A phenylalanine on a loop, flanked by an aspartate and a proline, is the landmark of this site. The target is a bacterial polymerase nucleotidyl transferase domain-containing protein, and the binder is a nanobody. All structures and binding effects here are computed; none are measured.

Target sequence: MRKKSRAEPVTLEKESVKNLLRTLMPELRRIYRVRSLALFGSVVRGEARARSDIDLLVEFEDADFPVSLLEFISLRNFLSDKLGRRVDLVEKQTLRPTLRERILREAESI

Starting nanobody: QVQLVESGGGLVQAGGSLRLSCAASGFTDPILNVRWYRQAPGKEREWVAAIDLIEDKTYYADSVKGRFTISRDNAKNTVYLQMNSLKPEDTAVYYCNVVTLTSDGYPDDYWGQGTQVTVSA

The two are predicted to dock like this:
Amino acid sequence: MRKKSRAEPVTLEKESVKNLLRTLMPELRRIYRVRSLALFGSVVRGEARARSDIDLLVEFEDADFPVSLLEFISLRNFLSDKLGRRVDLVEKQTLRPTLRERILREAESI
Amino acid sequence: QVQLVESGGGLVQAGGSLRLSCAASGFTDPILNVRWYRQAPGKEREWVAAIDLIEDKTYYADSVKGRFTISRDNAKNTVYLQMNSLKPEDTAVYYCNVVTLTSDGYPDDYWGQGTQVTVSA
């Protein structure tokens, strides 16, 4: 049963976050056209604090059907509500080259 | 209760035209986009065309660009797929997929049962 409000905060530990995200992946693929999702940042590095964002790297299906700004914001809010934590959602193709290299070195696929 | 009724499929010779309809009723949440998918025997379902009803933009898979046109009639709450210059490779069951956004910001999707399109050589 889908909740109407934000869920209890997930533990800021990478395997806990990844496990919850795995349960969401079928819906993300079907509705939001997500090809892949990866965790990066402080949670992956084991440096997360109580107020840390969950940093997610997303790649959408390589189709001629782009995700709109409204859909992107909806996806970010959906993930934040399901994780009970603030989500920083970043699209892989929009990253600047130097930042992309750093993120990709540490990113862990869902 | 939400209903999606697809229609307009049939048998047509190569080079012919068909217009598919996806009539939506009973929706209480706003519709974000409507998509057409197709599935040929022994193949995976593939995306064909979409219309974003918020930004009023249309999108097409490369295989159908220039031949297919998606449009809407808001008065009838219906989306159409005009299929011109049909090829035998277009033979498939065509599905309408509707995505809504609930008041809580969660999306939902709905699928029709499909309509058969058969294009003979």

Numbering runs sequentially along each chain, not by an antibody scheme. At the start, binder Arg35, Trp47, Ala50 and Tyr59 surround that phenylalanine, target Phe65, while CDR3 lies across nearby helices. Each mutant is compared with the baseline, the best design so far, and every swap is in the binder.

## Mutant 1: positions 32 and 33

The swaps p.Leu32Phe and p.Asn33Val alter CDR1, where Leu32 grazes target Leu70 and Asn33 hydrogen-bonds to target Glu71. The mutant is predicted to be a far weaker binder than the baseline. No reliable bound arrangement emerges. Valine cannot make the side-chain hydrogen bond, and phenylalanine may crowd the loop, so either could be responsible.

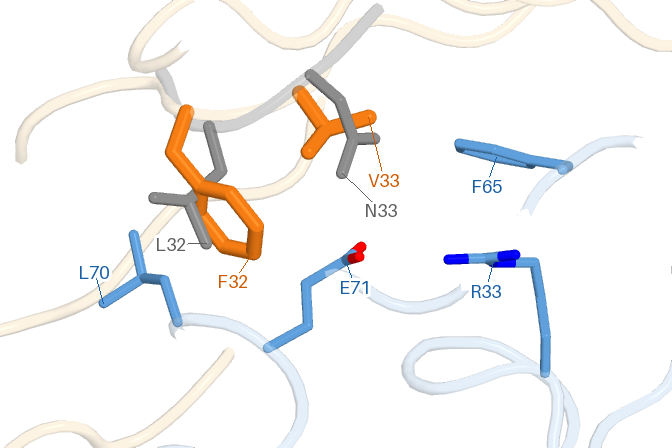
The swaps p.Leu32Phe and p.Asn33Val, with old side chains gray, new ones orange, and target Arg33, Phe65, Leu70 and Glu71 blue. Throughout, dashed lines are the polar contacts of just the one model drawn; only those that persist from model to model count as bonds in the text.

## Mutant 2: position 107

In CDR3, p.Pro107Val replaces a proline resting on target Ile31 and Tyr32. The modelled grip tightens, and this mutant becomes the baseline. Valine keeps both contacts and adds backbone hydrogen bonds to target Tyr32 and Ser74. Proline lacks an amide hydrogen, so restoring one probably helps. The gain comes despite binder Arg35 losing its hydrogen bonds to the target backbone and binder Lys65 its salt bridge to target Asp64.

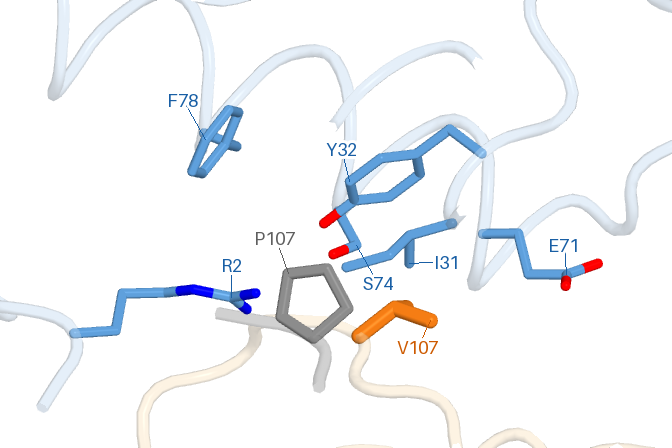
The swap p.Pro107Val beside target Ile31, Tyr32 and Ser74.

## Mutant 3: positions 32 and 106

Here p.Leu32Val accompanies p.Tyr106Phe. Leu32 brushes target Leu70 and Glu71, while Tyr106, in CDR3, lies against target Phe78 and hydrogen-bonds to Asp81. The pair is predicted to weaken binding greatly. Phe106 touches target Arg2, Asn77, Phe78 and Asp81 but has no hydroxyl to offer the carboxylate. Binder Asn33 also loses its bond to target Glu71, perhaps because the shorter Val32 shifts CDR1.

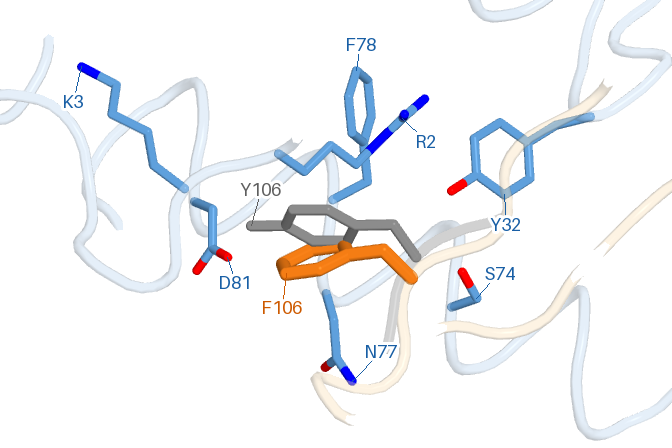
The swap p.Tyr106Phe beside target Arg2, Asn77, Phe78 and Asp81.

## Mutant 4: positions 105 and 109

In CDR3, p.Gly105Arg changes a residue whose backbone bonds to target Ser74, and p.Asp109Ser one that forms a salt bridge with target Arg30. Predicted affinity is roughly conserved, and the baseline stays. Arg105 keeps the backbone bond, which needs no particular side chain, and Ser109 touches target Ile31. The salt bridge seems dispensable, unless the swaps offset each other.

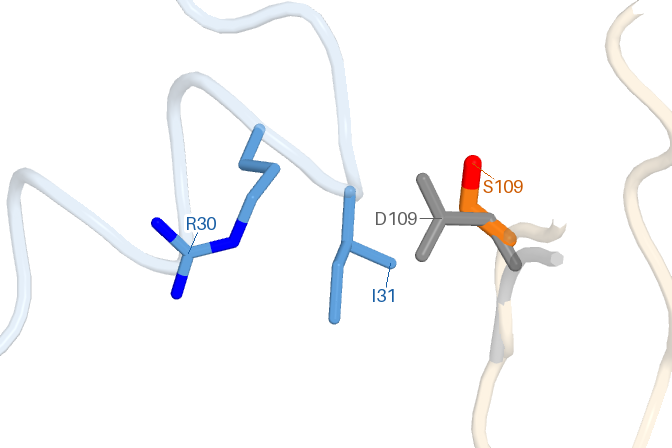
The swap p.Asp109Ser beside target Arg30 and Ile31.

## Mutant 5: positions 106 and 109

The swaps p.Tyr106Trp and p.Asp109Ala replace the tyrosine on target Phe78 and Asp81 and the aspartate paired with target Arg30. Together they destabilize the modelled complex. Tryptophan lies against target Arg2, Phe78 and Asp81 without the hydrogen bond, and alanine makes no lasting contact. Since serine is tolerated at 109 in mutant 4, suspicion falls on position 106, though neither swap is isolated.

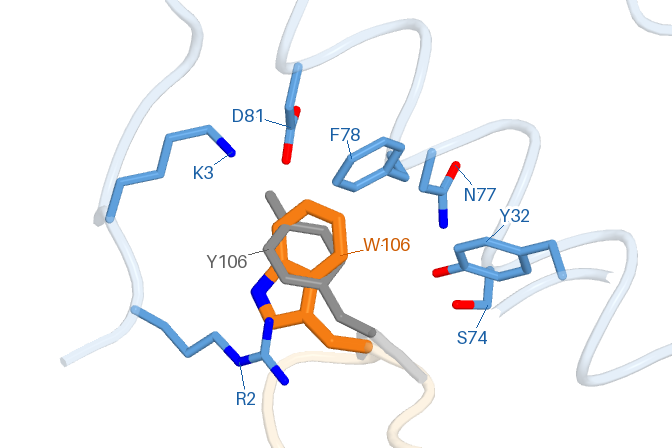
The swap p.Tyr106Trp beside target Arg2, Phe78 and Asp81.

## Mutant 6: position 104

The swap p.Asp104Thr changes a CDR3 residue with no stable partner on the target. The predicted interaction keeps about the strength of the baseline, which stands. Threonine rests against target Lys4 and makes a backbone hydrogen bond to it. Such contacts near a chain end may be too mobile to add much.

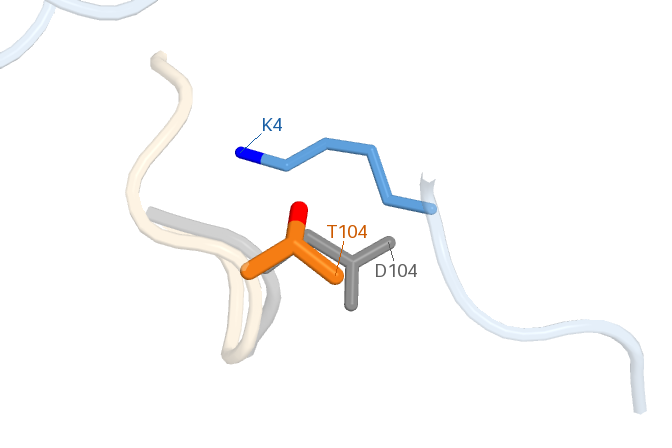
The swap p.Asp104Thr beside target Lys4.

## Mutant 7: positions 32 and 59

This mutant combines p.Leu32Met with p.Tyr59Ile. Leu32 skims target Leu70 and Glu71, and Tyr59, in CDR2, covers target Phe65 and Pro66. It is computed to be a much weaker binder, with no dependable placement on the target. Aromatic rings stack well on phenylalanine and proline, which isoleucine may imitate poorly, but Met32 could also be responsible.

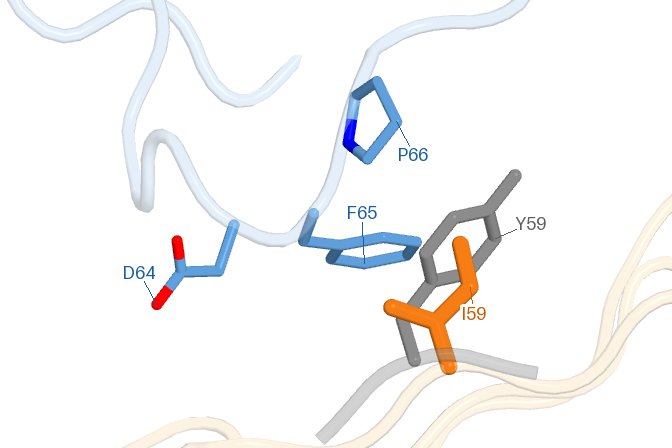
The swap p.Tyr59Ile beside target Asp64, Phe65 and Pro66.

## Mutant 8: positions 50 and 52

In CDR2, p.Ala50Ile replaces an alanine against target Phe65, and p.Asp52Glu an aspartate just reaching target Ser68. The predicted grip loosens sharply. Ile50 still meets target Phe65, while Glu52 sits near the like charge of target Glu71. Crowding at the ring and repulsion between the carboxylates are both plausible causes.

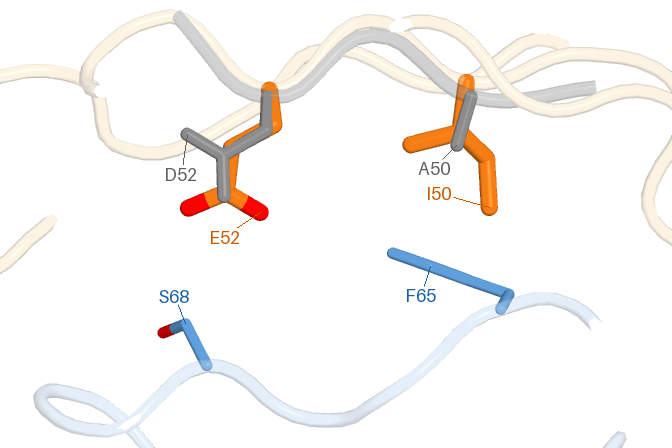
The swaps p.Ala50Ile and p.Asp52Glu beside target Phe65 and Ser68.

## Mutant 9: position 35

The swap p.Arg35Gln changes a CDR1 arginine that lies against target Arg33 and Phe65 and forms a salt bridge with Glu71. It is predicted to weaken binding. Glutamine retains only the contact with target Phe65. The arginine's reach and salt bridge apparently outweigh any repulsion from target Arg33.

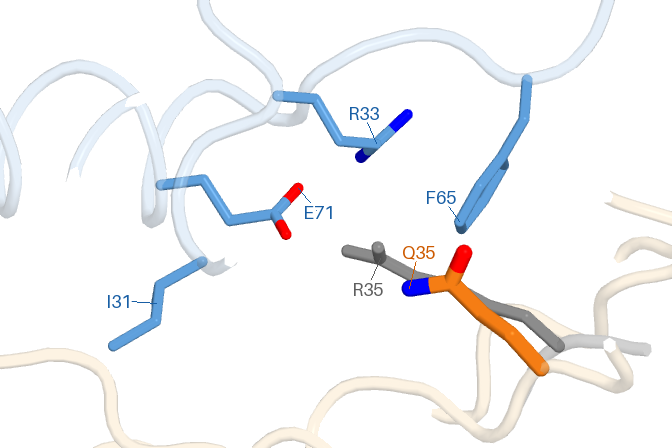
The swap p.Arg35Gln beside target Arg33, Phe65 and Glu71.

## Mutant 10: positions 102 and 104

The swaps p.Thr102Leu and p.Asp104Asn alter CDR3 residues that lack persistent target contacts. Computed affinity improves, and both enter the baseline. Leu102 grazes target Arg2, while Asn104 hydrogen-bonds to that residue's backbone and touches target Lys4. An amide can donate a hydrogen bond where a carboxylate cannot, which may help, but the credit belongs to the pair.

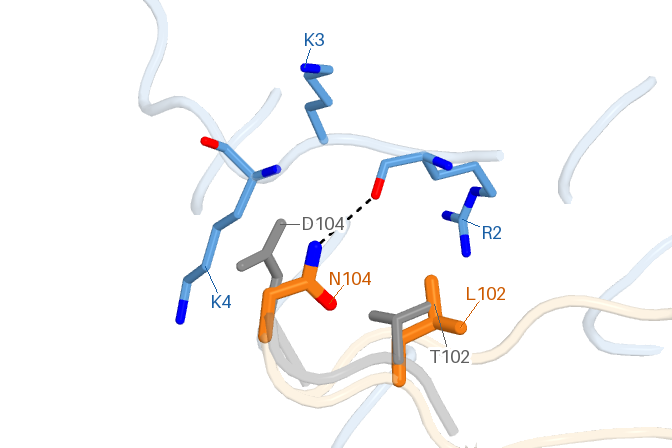
The swaps p.Thr102Leu and p.Asp104Asn beside target Arg2, Lys3 and Lys4.

## Mutant 11: positions 32 and 33

Now p.Leu32Val joins p.Asn33Leu. Leu32 lightly contacts target Leu70 and Glu71, and Asn33 touches target Phe65 and hydrogen-bonds to Glu71. The swaps strongly destabilize the predicted complex, leaving no trustworthy geometry to inspect. Leucine resembles asparagine in size but cannot hydrogen-bond through its side chain, a possible cost that cannot be separated from the change at 32.

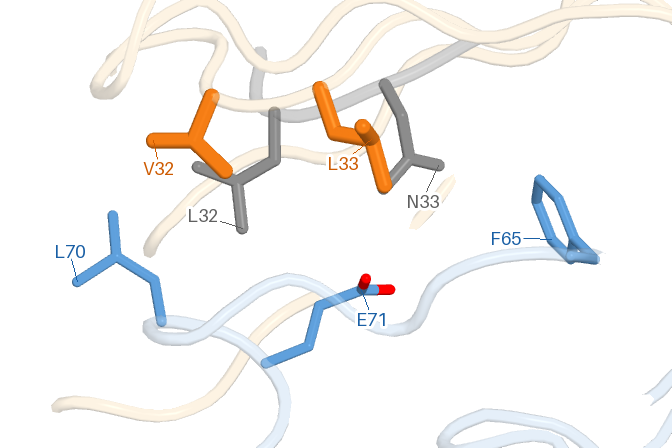
The swaps p.Leu32Val and p.Asn33Leu beside target Phe65, Leu70 and Glu71.

## Mutant 12: positions 104 and 107

The swap p.Asn104Thr replaces the asparagine on target Arg2 and Lys4. Its companion, p.Val107Leu, replaces a valine that touches target Ile31 and Tyr32 and bonds through its backbone to target Arg2 and Ser74. The modelled interaction gains strength, and both swaps are carried forward. Thr104 lies along target Lys3 and Lys4. Leu107 spans target Ile31, Tyr32, Glu71 and Ser74, with a backbone bond to Tyr32. The longer side chain may fill this patch better, though its contribution is not isolated.

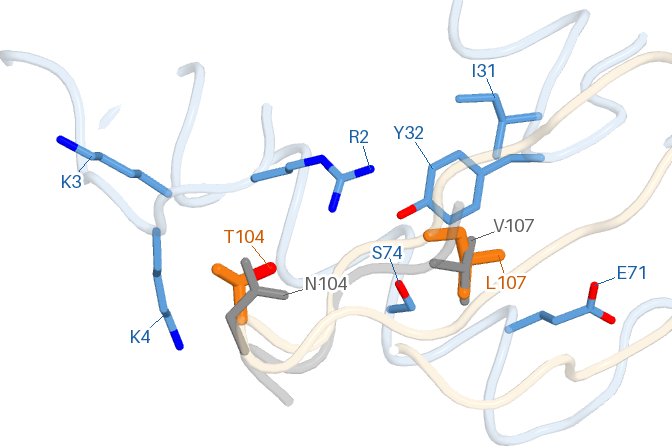
The swaps p.Asn104Thr and p.Val107Leu beside target Lys3, Lys4, Ile31 and Tyr32.

## Mutant 13: position 110

In CDR3, p.Tyr110Leu replaces a tyrosine with no sustained hold on the target. The mutant is predicted to bind about equally well and is not kept. Leucine finds no regular partner either, suggesting that this position lies outside the working interface.

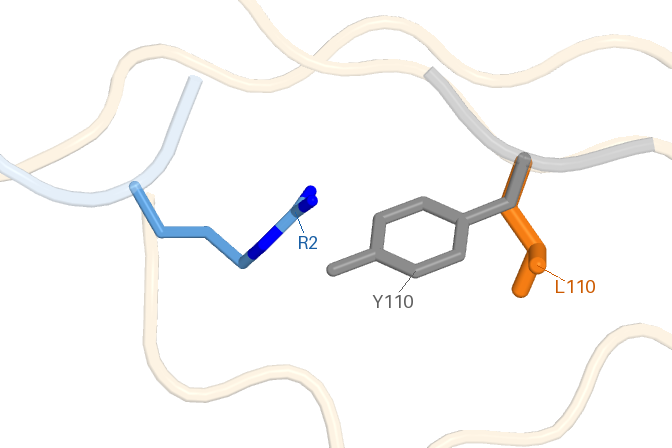
The swap p.Tyr110Leu with target Arg2.

## Mutant 14: positions 35 and 107

Here p.Arg35Tyr accompanies p.Leu107Gly. Arg35 engages target Ile31, Arg33, Phe65 and Glu71, and Leu107 occupies the patch around target Tyr32. The computed grip loosens drastically, and no convincing bound structure is found. Tyrosine cannot form the salt bridge and glycine has no side chain to bury, so two anchors may disappear together.

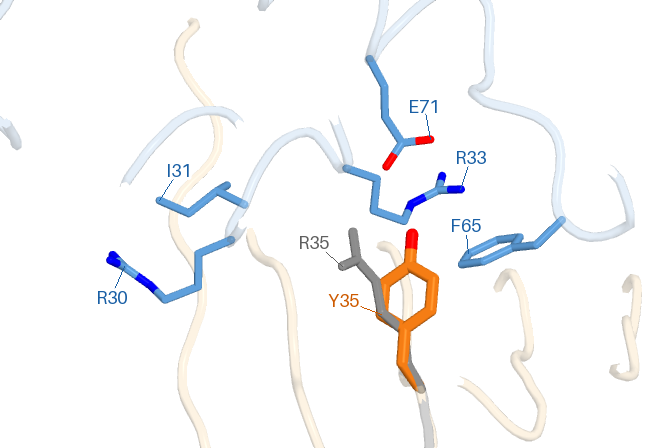
The swap p.Arg35Tyr, overlaid on the baseline complex, beside target Ile31, Arg33, Phe65 and Glu71.

## Mutant 15: position 101

The swap p.Leu101Phe changes a CDR3 leucine resting on target Leu70. It is predicted to leave binding essentially unchanged, so leucine stays. Phenylalanine makes the same contact, which suggests that either hydrophobic side chain serves.

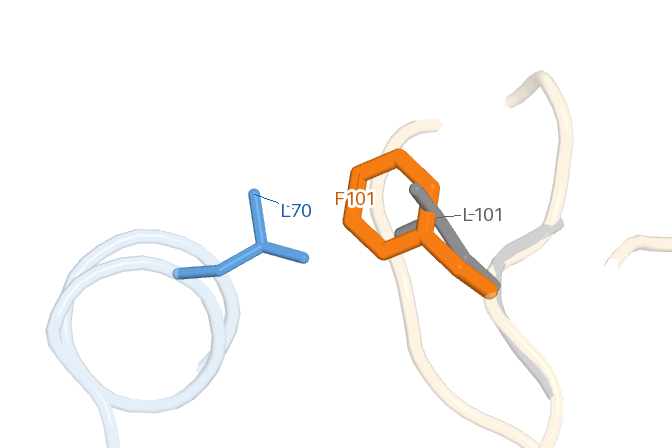
The swap p.Leu101Phe beside target Leu70.

## Mutant 16: position 107

The swap p.Leu107His replaces the leucine against target Ile31, Tyr32, Glu71 and Ser74. Predicted affinity is compromised. Histidine keeps the backbone bond to target Tyr32 but loses target Ile31, which proline, valine and leucine all reach. A flat, polar ring probably suits that aliphatic surface less well.

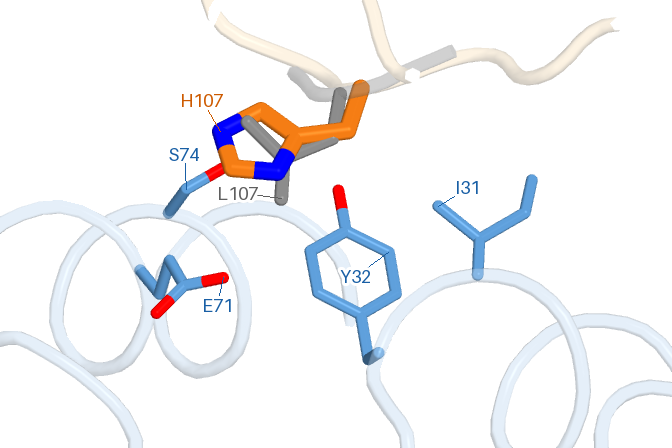
The swap p.Leu107His beside target Ile31, Tyr32, Glu71 and Ser74.

## The design and its lessons

The best design is mutant 12, predicted to bind far better than the start. Its net swaps, all in CDR3, are p.Thr102Leu, p.Asp104Thr and p.Pro107Leu.

Final nanobody: QVQLVESGGGLVQAGGSLRLSCAASGFTDPILNVRWYRQAPGKEREWVAAIDLIEDKTYYADSVKGRFTISRDNAKNTVYLQMNSLKPEDTAVYYCNVVTLLSTGYLDDYWGQGTQVTVSA

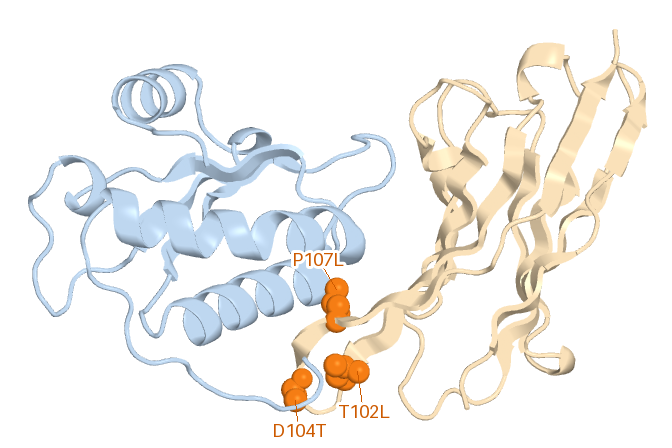
The whole final complex, target pale blue and binder pale orange, with side chains that differ from the start as orange spheres.

The predictions favor an aliphatic residue with a free backbone amide at binder position 107, against target Ile31 and Tyr32, and arginine at 35, reaching target Phe65 and Glu71. Single swaps support both preferences.

Paired swaps more tentatively favor keeping binder Asn33 and Tyr106 as hydrogen-bond donors to target Glu71 and Asp81, and a small Ala50 and aromatic Tyr59 around target Phe65. They also favor binder Leu102 with a neutral polar residue at 104, beside the target's N-terminus. Binder positions 101 and 110 appear tolerant.

The predictions argue against histidine at binder position 107 and against adding bulk at 50 together with a longer acid at 52. Binder Leu32 is best left alone: its contacts are too slight to explain it, but every mutant that changes it, always alongside another swap, is predicted to bind far more weakly.